The target was a RidA family protein from Paracoccaceae.

Target sequence: MKDRIFSGSPAEDFAGFAKAVIDGPVIHVSGSLGPDADGTFPDSVEAQLENALASVSGALEQAGASLADVKTVRVYITEAGFAKGVAQVLKTHFDAVRPTNTLLVCQLPAPGAKVEIEVSASRR

Starting nanobody, numbered sequentially along its chain: EVQLVESGGGLVQPGGSLRLSCAASGFAGGALVMSWVRQAPGKGLEWIGRIFLTGSADYNPSLKSLVTISRDNSKNTLYLQMNSLRAEDTATYYCARENFFQYYYSGSRLAALDYWGQGTTVTVSS

Predicted complex (target, then binder):
């Protein structure tokens, strides 16, 4: 599947998903958590979101794109109190790009995870 | 092409200070998460710390009081400020980008670094 990008995570095989899907000009990126390279989650939601954005950026790079091509953003946080810190990180990365954004408070499936980010991008 | 170029190394006396620079270019998605690493002569690699695009940094606890990492995003440059230098700080200092795309399980942050500079050498000697 040349239009499927895989990070090699066991979860991709276990749950039947790709890190990203290239659909013509549109690139769909799976929700990304923010563990450090050793698999543990840093304590701050900001550090987790930075890690998650670096993961998203890496997937987009494999598709010949970058964060500058992002059109939609959905962010999932485990506590409402994290919203200010998340907003500051999003502004640093997206102030020049201005994608759409949805922010929700919900449970996440991994112990220690405080934030997950899902994006779509479009290349022209 | 991706380039990381360190500079600012040299000879410094014990107790002195030095600021190293790393100019980053050629990354399609930018240099989002960057690390400083050092290698003393005859020793292994030692992770110093990392910095995010926001400017927030995490440090190796054993070095936290000795170093400060900062960045200037308008110049795509990151910095390592070192103070109160000792002979044991003599090393080659590298900047490197963390690779968050590839899935790794490792006990070491060093395994996730995918692009490395050539290094700049710091010698602390009286």

All structures and binding outcomes here were predicted by computer, and none was measured.

The first mutant carried L32→A in the binder's CDR1 loop, where the leucine had rested against target H93. Predicted affinity fell sharply, and the nanobody could no longer be placed on the target with confidence. Alanine's lone methyl group probably left too much of the leucine's space empty. The starting design remained the parent.

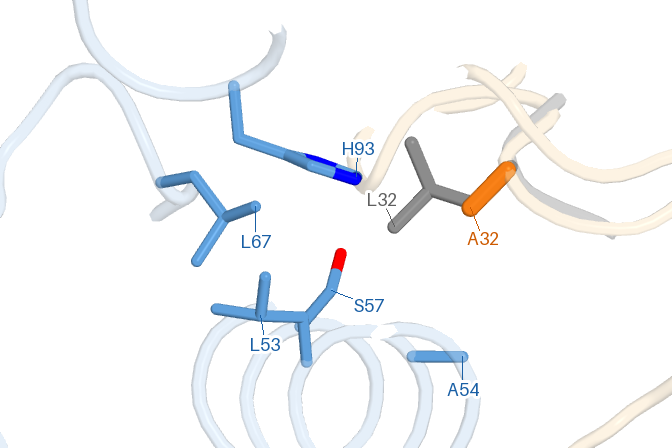
Binder L32→A is overlaid on the parent's pose, with the old side chain gray, the new one orange and target residues L53, A54, S57, L67 and H93 blue. Dashes in these pictures mark polar contacts in a single prediction; the text goes by what most predictions agree on, which may be fewer bonds.

In CDR2, F52→I replaced a ring that lay against target A47 and E50. Modelled binding strength was far lower than for the parent, and no reliable binding arrangement emerged. Isoleucine is hydrophobic too, so the loss suggested that this site needed the reach or flat face of a ring.

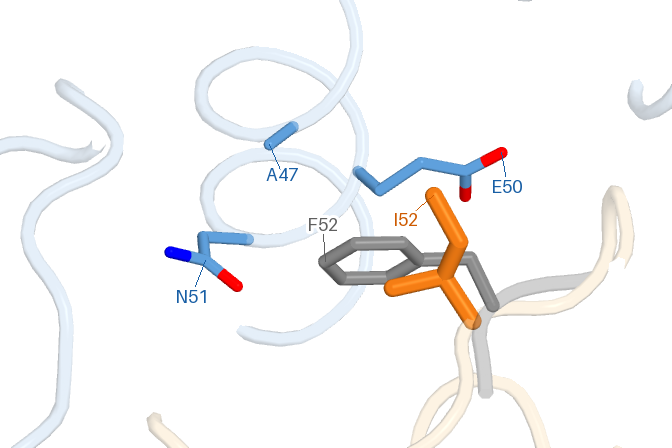
Binder F52→I is shown with target A47, E50 and N51.

R50→Y + F101→S changed two loops at once. Binder R50 had formed a salt bridge with target D36, while F101 in CDR3 had nestled among target I5, F6, S7, K19, G58, A59 and Q62. With both replacements applied, binding was predicted to be greatly reduced. The complex had no trustworthy geometry. Losing either the charge pair or the large nonpolar ring could have been responsible, and this mutant could not separate them.

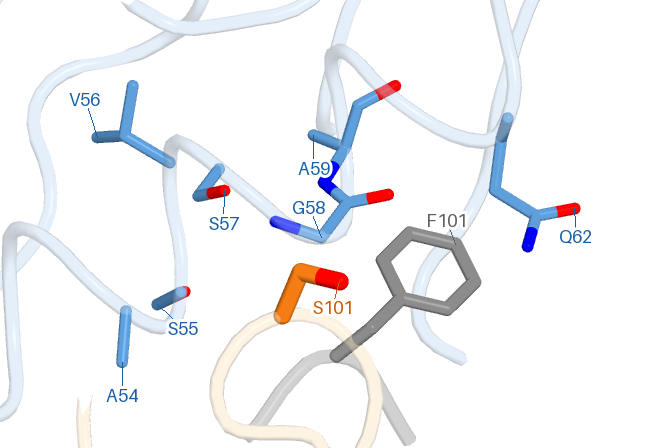
Binder F101→S is overlaid on the parent's pose, beside target residues including S55, G58, A59 and Q62.

A28→L enlarged a CDR1 residue that had only grazed target E61 and S66. The modelled complex was tighter than the parent's. The leucine lay against target E61, G64 and A65, and the backbone of binder G29 gained a hydrogen bond to E61. The longer side chain apparently reached surface that alanine could not, perhaps settling the loop as it did so. This mutant became the parent.

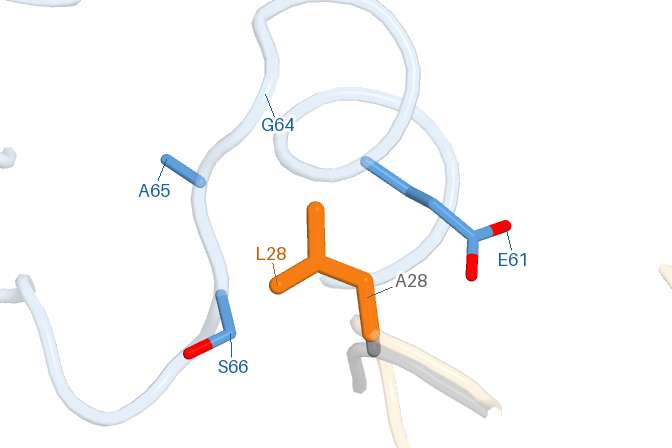
Binder A28→L is shown with target E61, G64, A65 and S66.

Next came F52→Y + Q102→R. Binder F52 had contacted target A47 and E50, and Q102 in CDR3 had brushed target S7. The pair brought a gain in predicted affinity, and both replacements were carried forward.

Y52 kept the ring's contacts and added packing and a hydrogen bond with target N51, while R102 still only brushed S7. The backbone of binder L53 gained a hydrogen bond to target E50, although binder R50 lost its hydrogen bond to N51 and binder R109 its salt bridge to target D36. Tyrosine's hydroxyl offered a plausible explanation, but neither replacement was tested alone.

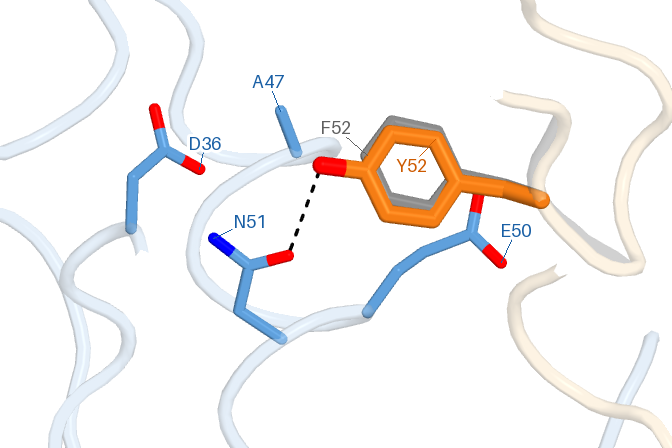
Binder F52→Y is shown with target D36, A47, E50 and N51.

N99→Q lengthened a CDR3 side chain that had no lasting contact with the target. Computed binding strength was higher than for the parent. The glutamine made no lasting contact either, so the contacts did not explain the gain. Q99 joined L28, Y52 and R102 in the new parent.

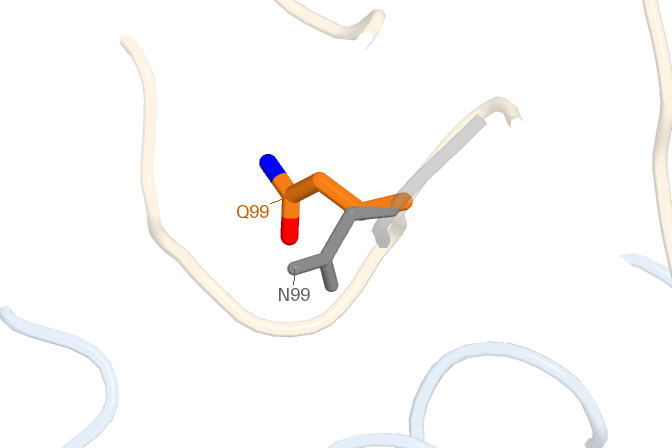
Binder N99→Q is shown with no target residue near enough to draw.

Y103→F removed a hydroxyl from CDR3. The tyrosine had lain along target G8, S9 and P10, with its backbone hydrogen-bonded to that of target S7. With this replacement, predicted binding was roughly maintained. Phenylalanine preserved all of those interactions, suggesting that the ring and backbone mattered more than the hydroxyl. The parent kept its tyrosine.

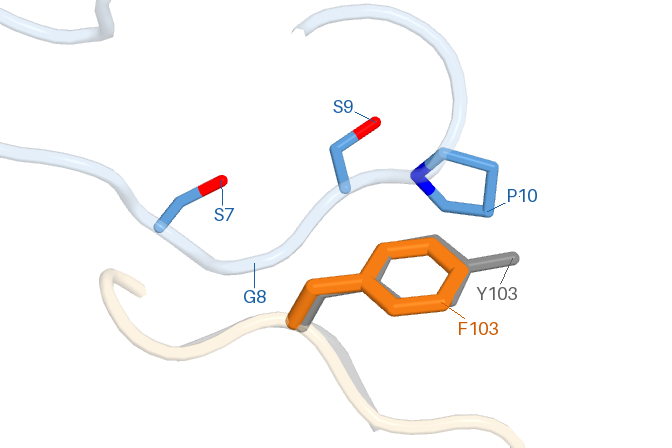
Binder Y103→F is shown with target S7, G8, S9 and P10.

L32→V + R50→K paired two conservative replacements. In the current parent, L32 touched target A54 and R50 formed its salt bridge with target D36. The resulting complex was predicted to be much looser, and the pair was dropped.

Both contacts survived, and K50 added a hydrogen bond to target N51 while binder Q99 reached target G58. However, binder Y52 lost its hold on N51, binder L28 lost contact with target S66, and binder D58 came close to the likewise negative D36. Disturbed packing and charge repulsion may have outweighed the additions.

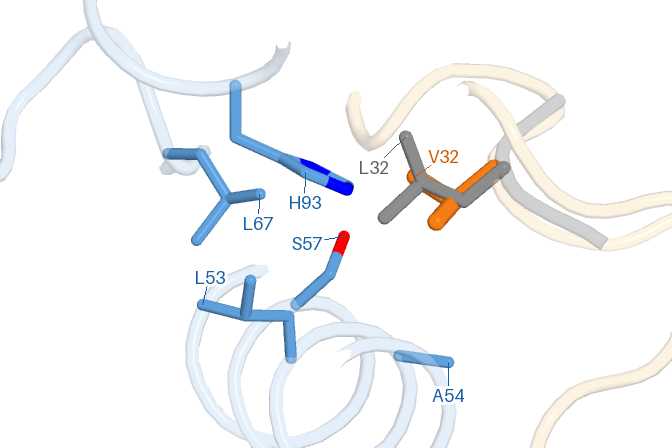
Binder L32→V is shown with target L53, A54, S57, L67 and H93.

G29→N + R50→N altered a CDR1 glycine whose backbone hydrogen-bonded to target S57 and E61, along with the arginine paired with target D36. The result was a large loss of predicted affinity, with no dependable placement of the binder. Asparagine at position 50 could not supply a positive charge, and a side chain at position 29 may have crowded the backbone's close approach. Either could have done the damage.

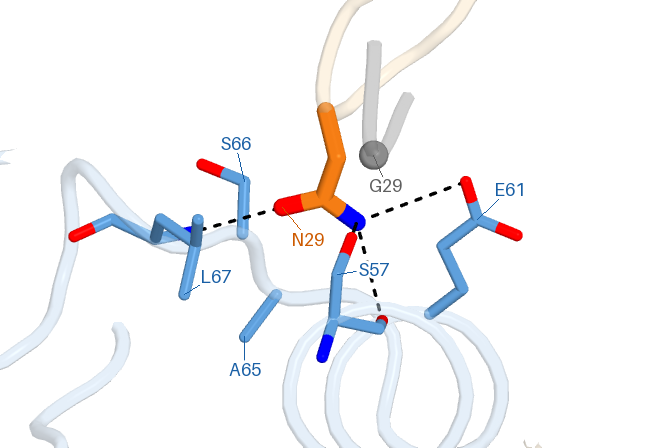
Binder G29→N is shown with target S57, E61, A65, S66 and L67.

G29→E + Y104→F changed the same glycine beside target S57 and E61, plus a CDR3 tyrosine that skimmed target A37. Binding looked far weaker than the parent's in the prediction. E29 touched target S66 but lacked the glycine's backbone hydrogen bonds, and F104 had no persistent contact. Binder L28 also lost target G64, and binder T54 lost target V89. A bulky acid near E61 seemed the likelier culprit, though its effect was not isolated.

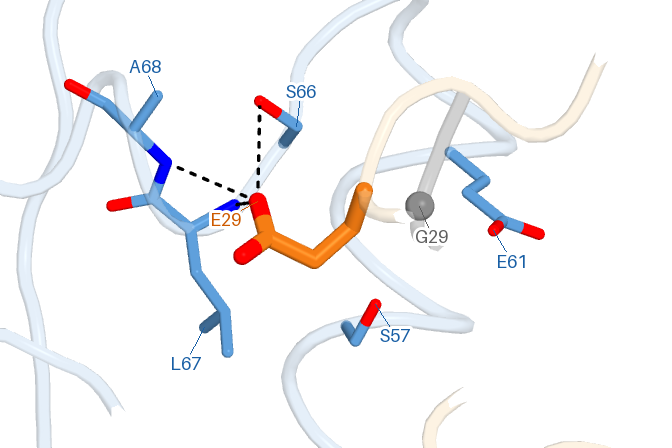
Binder G29→E is shown with target S57, E61, S66, L67 and A68.

L32→V was then tried alone, shortening the leucine that met target A54. With valine in place, computed binding was greatly reduced. V32 made no stable contact, binder L28 lost target S66, and the backbones of binder L53 and T54 lost their hydrogen bonds to target E50. Leucine's length probably helped seat both CDR1 and CDR2. Valine was thus enough for a large loss without R50→K, whose own effect remained unknown.

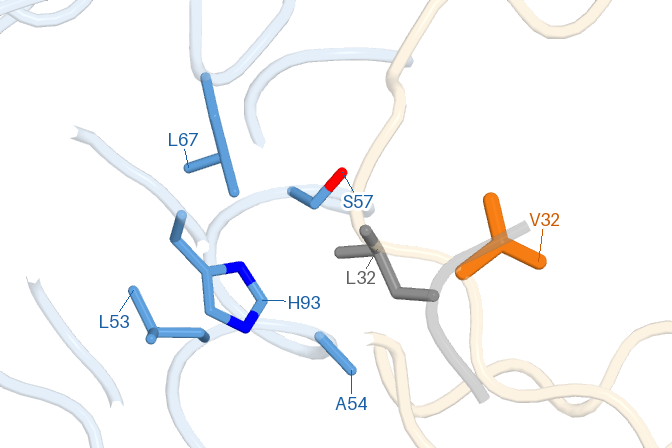
Binder L32→V is shown beside target L53, A54, S57, L67 and H93.

F101→D put an acid in place of the CDR3 ring that sat between target loop residues I5, F6, S7 and K19 and helix residues G58, A59 and Q62. The complex was expected to be looser than the parent's. Aspartate retained only the contact with G58. It was probably too small and too polar for this pocket, and it formed no salt bridge with K19 to compensate.

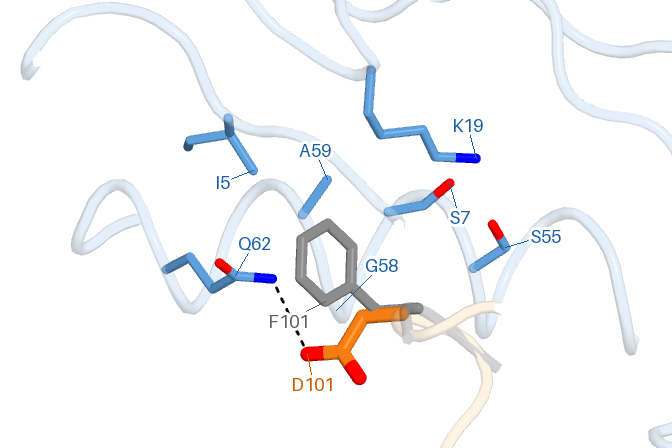
Binder F101→D is shown with target I5, S7, K19, S55, G58, A59 and Q62.

F101→L + Y103→F changed the ring in that pocket together with the one lying along target G8, S9 and P10. Predicted affinity dropped. Leucine kept much of the pocket but missed target I5 and F6. F103 lost its packing and its backbone bond to target S7, merely grazing target A37, and binder F100 lost a backbone hydrogen bond to target S55. Since Y103→F alone had been about neutral, the leucine or the combination was implicated, perhaps because an underfilled pocket let CDR3 shift.

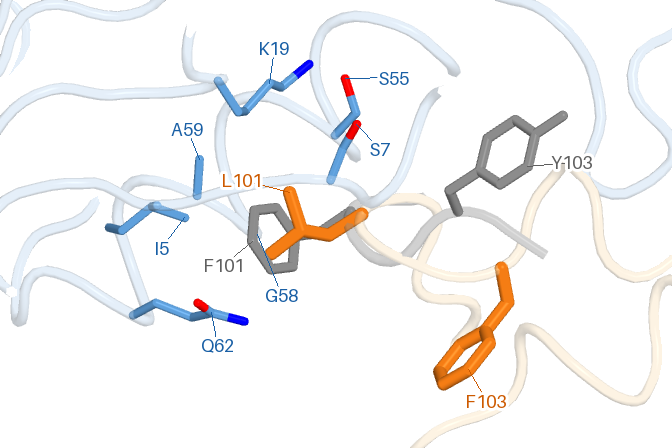
The binder's F101→L + Y103→F mutant is shown with target I5, S7, K19, S55, G58, A59 and Q62.

F27→H + L32→I made two replacements in CDR1, where F27 had no sustained target contact and L32 touched target A54. Modelled binding strength was far below the parent's. I32 actually touched more of the target, reaching L53 and H93 as well as A54, and H27 brushed target E61. But binder L28 lost its packing against target E61, G64 and A65. Either replacement might have reshaped the loop at a cost that the added contacts did not repay.

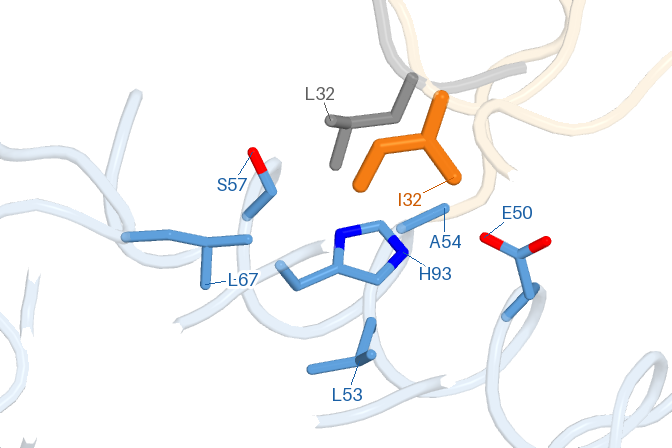
Binder L32→I is shown with target E50, L53, A54, S57, L67 and H93.

F27→D changed only that phenylalanine, which had stayed largely clear of the target. With aspartate there, binding was predicted to be strongly reduced. D27 brought a negative charge near target E61, and binder L28 again lost E61, G64 and A65, although binder R109 regained its salt bridge with target D36. Repulsion may have contributed, but the same L28 contacts had vanished in the histidine mutant, suggesting that F27 supported the shape of CDR1.

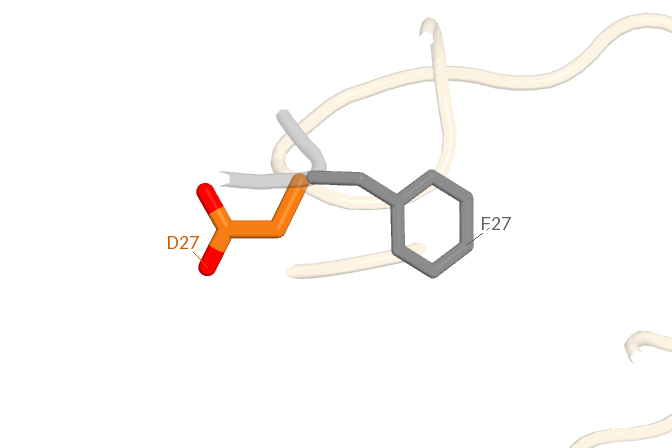
Binder F27→D is shown with no target residue close enough to include.

G107→Y added a ring at a CDR3 position that had lightly touched target A37 and D38. The computed complex was about as tight as the parent's. Tyrosine rested against D38, while binder E98 came near the similarly charged target D36. These effects may have cancelled, or this edge of the interface may have mattered little. The replacement was not kept.

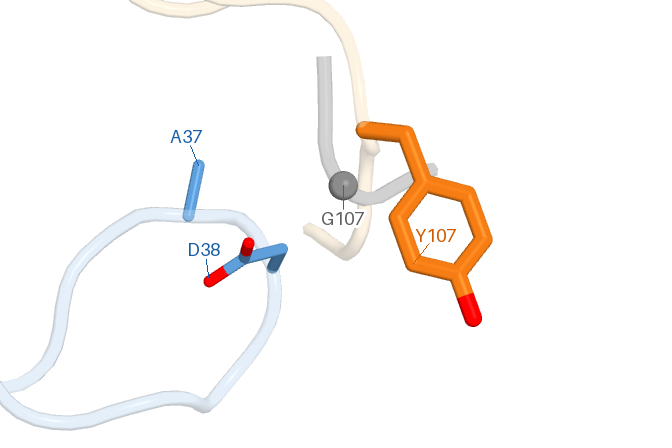
Binder G107→Y is shown with target A37 and D38.

G107→H placed a smaller, more polar ring at the same glycine beside target A37 and D38. Predicted affinity was about level with the parent's. Histidine only skimmed D38, binder S106 gained a hydrogen bond from its backbone to that of A37, and binder E98 again approached target D36. The position seemed to have room for a ring but little to gain from one, and the glycine stayed.

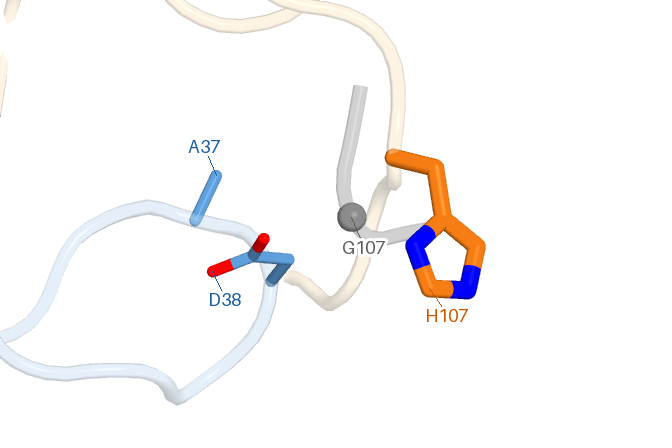
Binder G107→H is shown with target A37 and D38.

The best design overall carried A28→L + F52→Y + N99→Q + Q102→R. It was predicted to bind far better than the starting nanobody, and its interface was modelled with confidence.

Final sequence: EVQLVESGGGLVQPGGSLRLSCAASGFLGGALVMSWVRQAPGKGLEWIGRIYLTGSADYNPSLKSLVTISRDNSKNTLYLQMNSLRAEDTATYYCAREQFFRYYYSGSRLAALDYWGQGTTVTVSS

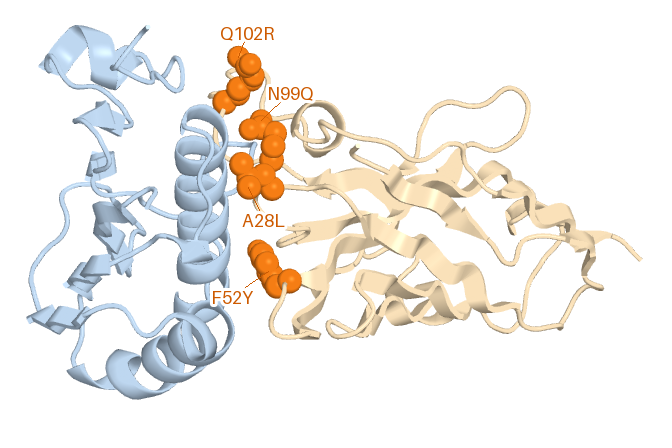
The whole final complex is shown with the target pale blue, the binder pale orange and the side chains that differ from the start as orange spheres.

For this target, the predictions favored a closely fitted CDR1. That meant leucine at binder position 28 to cover target E61, G64, A65 and S66, glycine at 29 with its backbone bonded to target S57 and E61, and leucine at 32 against target A54. They also favored keeping binder F27, probably as support for the loop.

In CDR2, they favored an aromatic ring at position 52, with tyrosine able to hydrogen-bond to target N51. Binder L53 and T54 held target E50 and the patch around V89, T92 and H93. Binder R50 paired with target D36 and was the safer choice, though it was never replaced alone.

In CDR3, the preferred residues were phenylalanine at 101, filling the pocket as far as target I5 and F6, and either tyrosine or phenylalanine at 103 along target S7 to P10. Binder F100 packed against target N51, A54 and S55, and binder R97 paired with target E61, but neither was varied. Glutamine at 99 helped for no visible reason, R102 had no separately demonstrated benefit, and position 107 tolerated both rings tried.

The predictions argued against shortening binder position 32, giving up the rings at 27, 52 or 101, and bringing acids close to target E61. Less certainly, they also argued against adding a side chain at binder position 29.